Substitutions in an antibody Fv designed against a DUF6894 family protein from Methylobacterium crusticola

Target sequence: MPRFYFDLREGTQFTADEEGLDYPDLDAAEREAMLVAAEIAKDQLPRGRVREIAVDLRDQHGLRLLTATVSLRIEPAHSRRTARPRLNPATRPGSR

Starting Fv, with heavy chain (HC) and light chain (LC) each numbered sequentially: VH: DVQLQESGPSLVKPSQTLSLTCSVTGDSITSDQWSWIRKFPGNRLEYMGYVNLDGNTGYNPSLKSRISITRDTSKNQYYLDLNSVTTEDTATYYCANPSSGYWGQGTLVTVSA VL: DIVLTQSPATLSVTPGNSVSLSCRASQSVDRILHWYQQKSHESPRLLIKFASTLESGIPSRFSGSGSGTDFTLSINSVETEDFGMYFCQQLSSDPFTFGGGTKLEIK

Modelled complex:
């Protein structure tokens, strides 16, 4: 089975995978890259130190085949449920 | 945004060494693979070789005895040396990132007495 | 070395019509194949990466398909700006060879 490498990008920090893991093909390695990105993002993004986690998938020649990126965005919500719960449509702005 | 720019002489005499520099901005050359590609008259593209994240290289076997690709990580530059050139090495030389498809503008190198 | 054979060598088309360009590999390259456009006096521009992924900023009239040894670049409703050379490149095996190109020209 070919060996693939999963490099990690956390903000400006880049960590190359020196070990690698074997997968039967690119499709299998791609699925793993998505899982690795999701797992790291789940742990790291809520800490607020970085806005995104990216995993670069490399083959044995060092060619970057794809990047799986997970980002977290928190936007202030309009307080539609607490501001005007049952106003008639003419006086209630669209729930923003 | 990643940018690549080739620099070096546009004229080289036969038997000399062709030396080119690729200056990379917008990304670190230690976090990806970087390559040299040339285009001959007549629109034939030839992949020449690469330097990897760790500094290891891979060369087209047709050039292996004559080619050297090196880098200077402090300048964020990588280099092509092609030894013992002949008129058949006349081409436009590009530096490129094969994964992202970013190419430099290319530099024409003519090998002529 | 993996040989990429592109056909046809030249393709004449009236703007507004659709075309397909072929790239055939001498052995399987999985889906690790790029398509480039190169106009006169310009650097190659990546259109499609990994057989079918449209590069950001490339018009949606471009699409790619295929896996293994047979690959197709399709251009729906060709525009005058699309005329030029088209190359495929495999990145599955060293050296990462290119096809000989297809010239797309106005009919």
């Amino acid at each position: 089975m070919p060996r693939f490498y999963f490099d990690l990008r956390e903000g400006t920090q880049f960590t190359a995978d020196e070990e690698g893991l074997d997968y039967p093909d690119l499709d299998a390695a791609e699925r793993e890259a998505m899982l690795v990105a999701a797992e790291i993002a789940k742990d790291q993004l809520p800490r607020g130190r970085v806005r995104e986690i990216a995993v670069d998938l490399r083959d044995q020649h060092g060619l970057r085949l794809l990047t799986a990126t997970v980002s977290l965005r928190i936007e202030p919500a309009h307080s539609r449920r607490t501001a005007r719960p049952r106003l008639n449509p003419a006086t209630r702005p669209g729930s923003r | 945004d990643v940018q690549l720019q080739e620099s070096g002489p546009s004229l080289v005499k036969p038997s000399q060494t062709l030396s080119l520099t690729c200056s990379v901005t917008g990304d670190s050359i230690t976090s990806d693979q970087w390559s040299w590609i040339r285009k001959f008259p007549g629109n034939r593209l030839e992949y020449m070789g690469y330097v990897n994240l760790d500094g290891n290289t891979g060369y087209n076997p047709s050039l292996k005895s004559r080619i050297s690709i090196t880098r200077d990580t402090s300048k964020n530059q990588y280099y092509l040396d092609l030894n013992s050139v002949t008129t058949e090495d006349t081409a436009t030389y590009y530096c490129a990132n094969p994964s992202s498809g970013y190419w430099g503008q290319g530099t024409l190198v003519t090998v002529s007495a | 070395d993996i040989v990429l054979t592109q056909s046809p060598a030249t393709l004449s088309v009236t703007p507004g019509n659709s075309v397909s360009l072929s790239c055939r590999a001498s052995q399987s390259v999985d889906r690790i194949l790029h398509w480039y456009q190169q106009k006169s006096h310009e650097s190659p521009r990546l259109l499609i990466k990994f057989a079918s992924t449209l590069e950001s900023g490339i018009p949606s009239r471009f699409s790619g398909s295929g896996s293994g040894t047979d690959f197709t670049l399709s251009i729906n409703s060709v525009e005058t700006e699309d005329f030029g050379m088209y190359f495929c490149q495999q990145l599955s095996s060293d050296p990462f060879t290119f096809g000989g190109g297809t010239k797309l020209e106005i009919k």

Nothing here was tested experimentally; all structures and effects on binding are computational predictions.

The first design changes N to Y at HC position 52 and is predicted to bind far worse than its parent, the starting Fv. In CDR-H2, N52 hydrogen-bonds to the backbone of target H61. With tyrosine the complex cannot be modelled reliably, perhaps because the ring does not fit where the small amide sits.

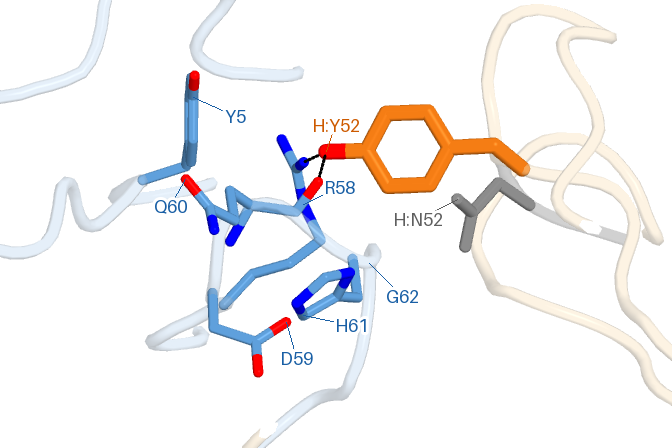
HC N52Y near target R58, H61 and G62, with the old side chain gray, the new one orange and target residues blue. Here and below, any dashes link polar atoms that lie close in one sampled model; the description keeps to bonds found in a majority of the models.

Changing S to L at HC position 31 and D to T at HC position 32 is predicted to be harmful. In this stretch of CDR-H1, S31 touches target F14 and hydrogen-bonds through its backbone to target R9, while D32 forms a salt bridge with target R64. Threonine cannot supply that charge, but the variant's placement is uncertain and the substitutions cannot be judged separately.

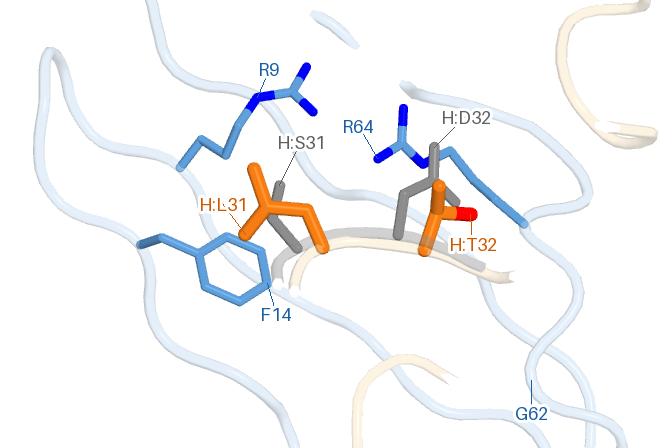
HC S31L and D32T with target R9, F14 and R64.

The next design combines S to D at HC position 100 with F to M at LC position 50, and the modelled interaction gets stronger. In CDR-H3, S100 only grazes target R64, whereas D100 forms a salt bridge with it, giving the arginine another acidic partner. In CDR-L2, methionine keeps the hydrophobic contact that phenylalanine made with target L65. Either substitution could contribute, and both pass into the new parent.

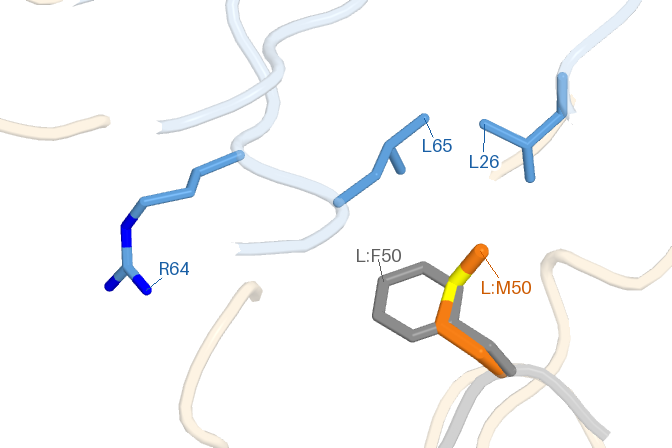
LC F50M with target L26, R64 and L65.

Substituting L to F at HC position 53 leaves predicted binding about the same. This CDR-H2 leucine lies against target F14 and R58. The ring retains only the R58 contact, while HC Q33 gains one with target L63. These changes may offset each other, and the parent keeps L53.

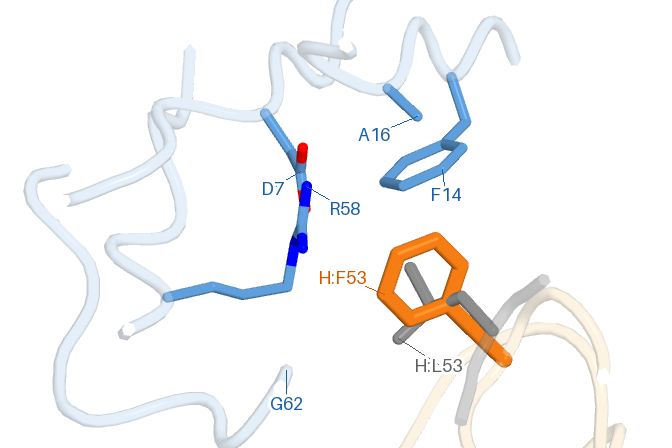
HC L53F with target F14 and R58.

A change of F to Y at LC position 96, in CDR-L3, is predicted to be harmless. F96 rests against target H61, whereas tyrosine rests against target L63, which HC Q33 now also reaches. The added hydroxyl finds no hydrogen-bond partner on the target, so this looks like an even exchange of contacts. It is not carried forward.

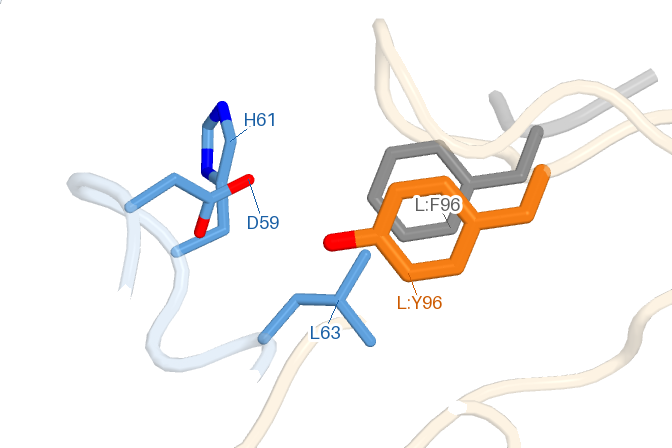
LC F96Y with target H61 and L63.

Changing D to G at HC position 32 is expected to reduce affinity. The salt bridge to target R64 disappears, and glycine makes no lasting contact in its place, although HC Q33 again picks up target L63. The result suggests that D32 matters even with HC D100 available to pair with the same arginine.

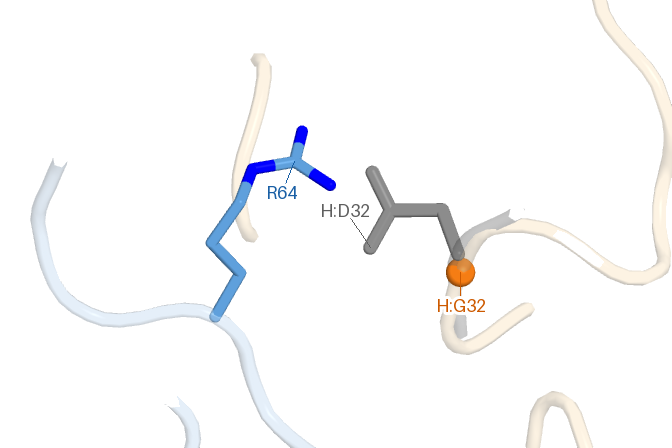
HC D32G with target R64.

With S to Y at HC position 99, the modelled interaction gets much weaker. This CDR-H3 serine sits against target R64 and hydrogen-bonds to its backbone. Tyrosine extends along target R64, L65 and L66 and bonds to the backbone of T67 instead. Broader contact apparently cannot make up for losing the close fit and original hydrogen bond of the small side chain, and S99 stays.

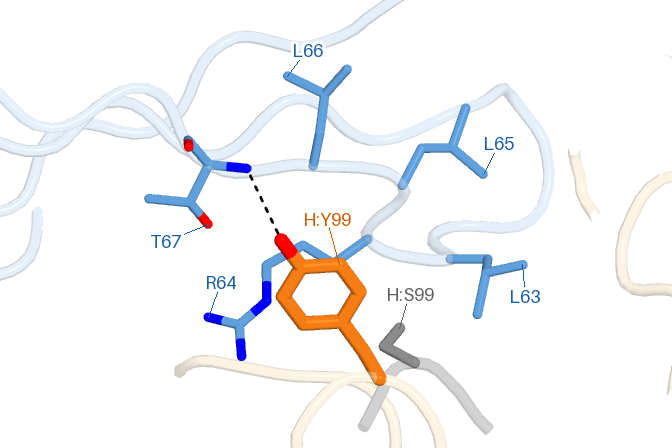
HC S99Y with target R64, L65, L66 and T67.

The design carrying S to R at HC position 31 is predicted to bind better. In the current parent, serine makes only marginal contact with target R9 and F14. Arginine is long enough to lie against the F14 ring, and an aromatic surface suits both its aliphatic stem and its positive charge, which may explain the gain. This design becomes the parent.

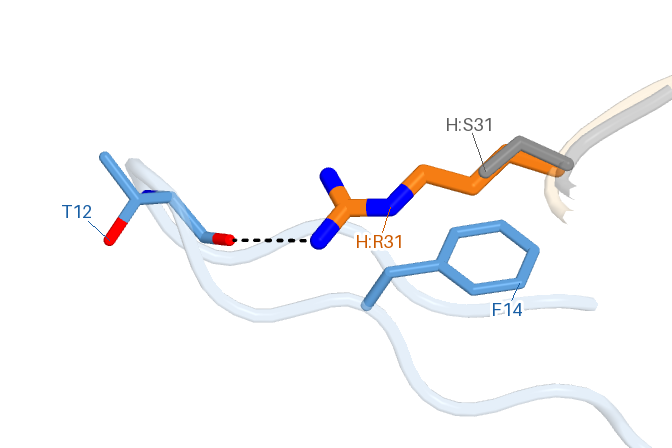
HC S31R with target T12 and F14.

Pairing D to M at LC position 30 with F to V at LC position 96 is predicted to be very harmful. D30, in CDR-L1, only brushes target L26, while F96 contacts target H61. No dependable binding arrangement emerges for the variant. Valine may be too small to replace the ring, but the methionine could also be responsible, and neither is kept.

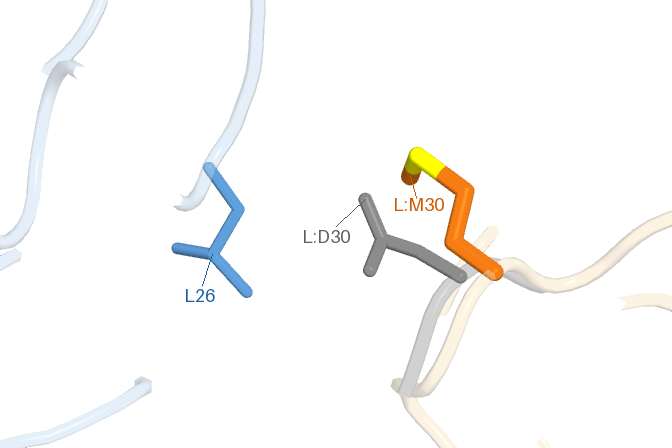
LC D30M near target L26, with the variant superposed on the earlier design's pose.

Substituting Y to H at HC position 50 is expected to enhance affinity. The CDR-H2 tyrosine hardly reaches target H61, whereas histidine hydrogen-bonds to its backbone. The backbone of LC S92 also gains a hydrogen bond to H61, although HC L53 loses contact with target F14. The smaller polar ring probably lets this target loop settle among its bonding partners. HC H50 is carried into the parent.

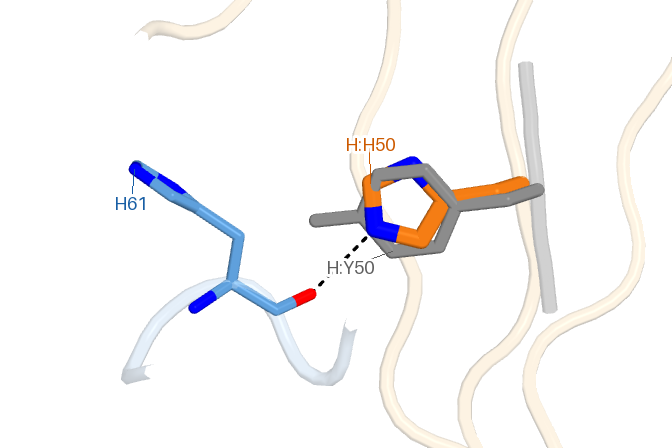
HC Y50H with target H61.

A design with D to Y at HC position 32 and I to V at LC position 32 is predicted to bind much worse. Tyrosine still touches target R64 but cannot form the salt bridge. In CDR-L1, isoleucine meets target L26 and L65, which the shorter valine scarcely reaches. Both an ionic and a hydrophobic interaction are eroded, and their shares of the loss are unknown.

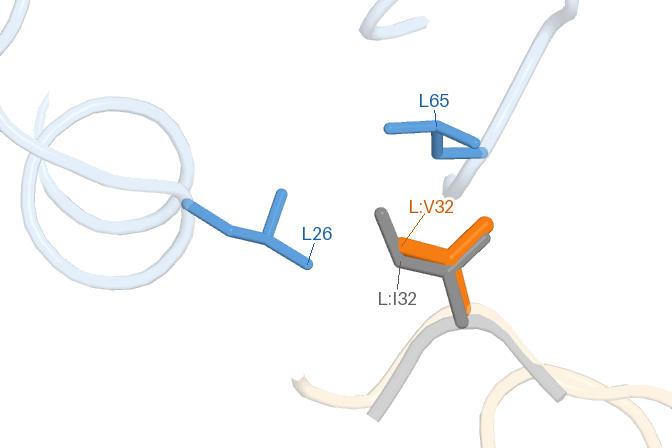
LC I32V with target L26 and L65.

Changing D to P at LC position 30 and L to P at LC position 54 is expected to reduce affinity sharply. Position 30 remains at the fringe of target L26, position 54 in CDR-L2 has no persistent target contact with either residue, and HC L53 regains target F14. These contacts do not explain the loss. Proline restricts the backbone and removes its amide hydrogen, so one or both LC loops may be strained.

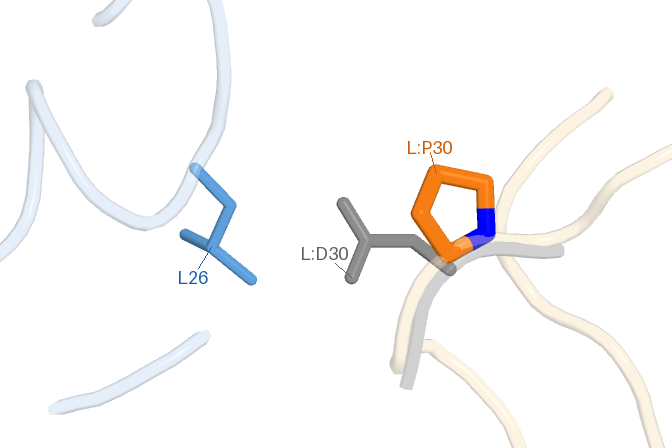
LC D30P with target L26.

On its own, L to E at LC position 54 is predicted to be harmless. Neither leucine nor glutamate engages the target consistently, so the new charge has no stable partner there. This tolerance suggests that the preceding result did not arise simply from removing leucine. The parent is unchanged.

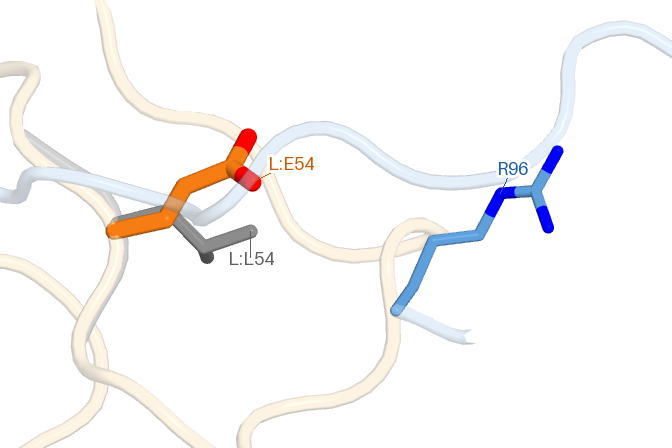
LC L54E with target R96.

With F to W at LC position 96, the modelled interaction is essentially unchanged. The larger ring keeps target H61 and adds L63. HC Q33 gains a hydrogen bond to the backbone of target G62 and HC L53 recovers target F14, but LC S92 loses its bond to H61. The gains and the loss seem to balance, and F96 is retained.

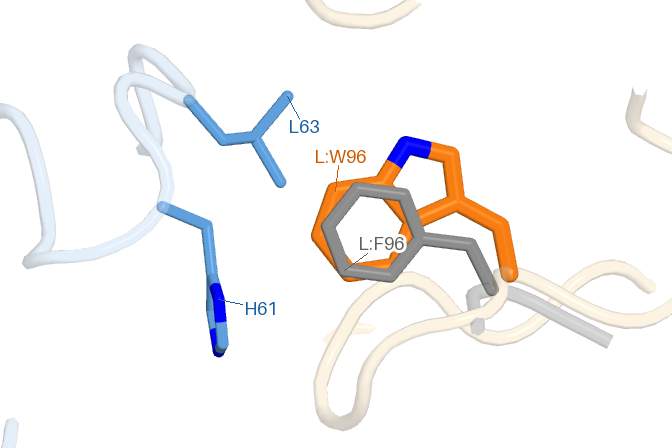
LC F96W with target H61 and L63.

Changing N to W at HC position 52 is predicted to be strongly harmful. Asparagine bonds to the backbone of target H61 and touches G62. Tryptophan spreads across target R58, H61 and G62 without that bond, and HC Q33 loses its G62 contact. Together with the tyrosine result, this suggests that the site needs a compact hydrogen-bonding group and tolerates bulky rings poorly.

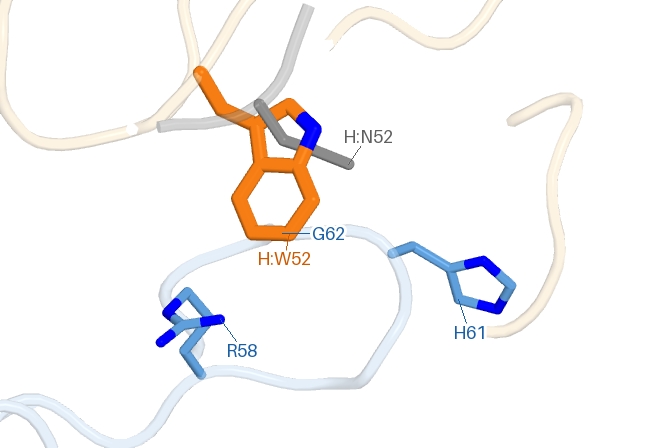
HC N52W with target R58, H61 and G62.

Reverting M to F at LC position 50 gives a design that is predicted to bind worse. Methionine only skims target L26 and L65 in this parent, whereas phenylalanine sits firmly against L65, and HC R31 gains a hydrogen bond to the backbone of target T12. The contacts therefore do not account for the outcome. The reversion does show that methionine is favored in this background, and it stays.

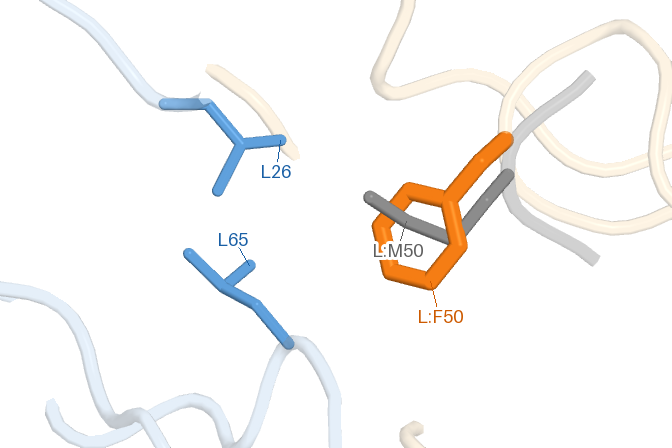
LC M50F with target L26 and L65.

Substituting Q to Y at HC position 33, in CDR-H1, is expected to reduce affinity. Tyrosine preserves glutamine's hydrogen bond to the target H61 backbone and its contacts with G62 and L63, and also leans on H61. Nearby, HC L53 gains target G62 and LC F96 gains target L63. However, HC H50 and N52 both lose their bonds to H61, and HC P98 loses L63. The ring probably disturbs the surrounding network, and Q33 is kept.

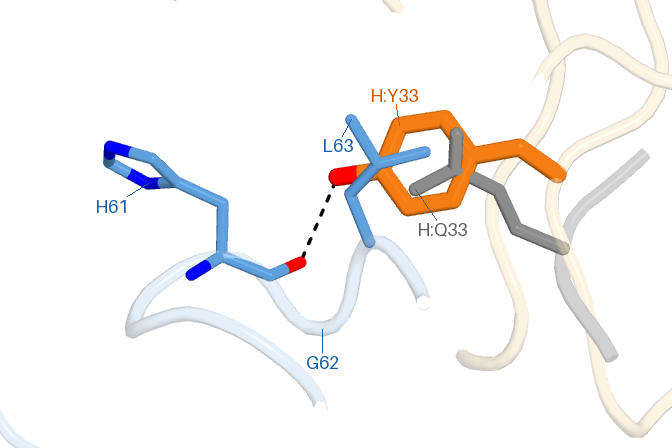
HC Q33Y with target H61, G62 and L63.

When L to F at HC position 53 is tried in the current parent, the modelled interaction gets weaker. Both residues contact target R58, but HC R31 now loses target F14 and HC Q33 loses target G62. LC D30 gains a hydrogen bond to the backbone of target L26 while coming close to the like charge of target D27. The substitution was neutral before HC R31 and H50 were present, so its cost may lie in disturbing the fit they established.

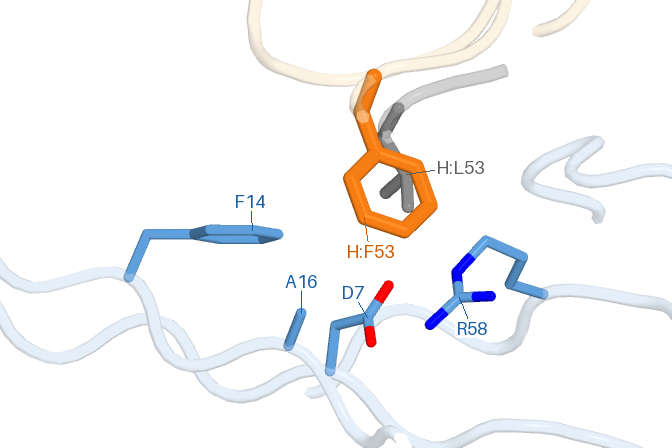
HC L53F with target F14 and R58.

The best design overall is the parent established by Y to H at HC position 50. It also carries S to R at HC position 31, S to D at HC position 100 and F to M at LC position 50. Its interface is modelled with confidence, and it is predicted to bind far better than the starting Fv.

Final Fv sequence: VH: DVQLQESGPSLVKPSQTLSLTCSVTGDSITRDQWSWIRKFPGNRLEYMGHVNLDGNTGYNPSLKSRISITRDTSKNQYYLDLNSVTTEDTATYYCANPSDGYWGQGTLVTVSA VL: DIVLTQSPATLSVTPGNSVSLSCRASQSVDRILHWYQQKSHESPRLLIKMASTLESGIPSRFSGSGSGTDFTLSINSVETEDFGMYFCQQLSSDPFTFGGGTKLEIK

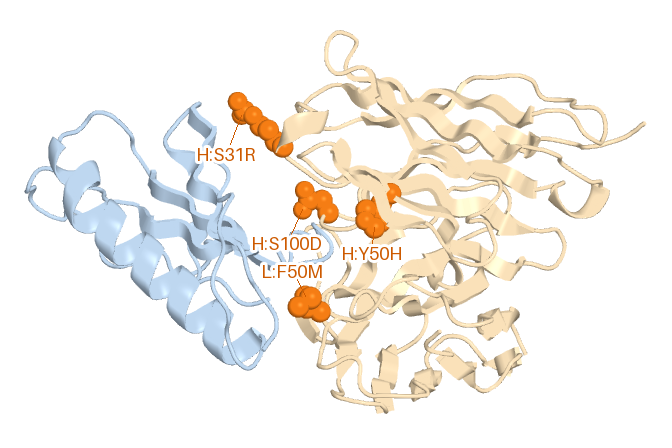
The final complex, with the target pale blue, the binder pale orange and side chains that differ from the start shown as orange spheres.

The predictions favor a binder that surrounds the target loop from H61 to R64 with closely fitting polar groups. HC Q33, H50 and N52 hydrogen-bond to the backbone of target H61, with a further bond to that residue from the LC S92 backbone. Target R64 is best served by a small hydrogen-bonding residue at HC 99 and an acid at HC 32. HC D100 adds another salt bridge, although its benefit was never isolated.

Around this core, the modelled interface places HC R31 against target F14 and HC L53 against target R58. HC P98 and LC L91 cover target L63, LC I32 meets target L26 and L65, and LC R31 pairs with target D27 and E30; of these four, only I32 was varied, and never alone. Methionine is preferred to phenylalanine at LC 50, while F, Y and W serve about equally at LC 96.

The predictions argue against bulky aromatics at HC 33, 52 and 99, phenylalanine at HC 53 in the final background, removal of the acid at HC 32, and the pair of prolines at LC 30 and 54. For this target, added contact is not expected to pay when it costs the hydrogen bonds that hold the backbone of H61 and R64.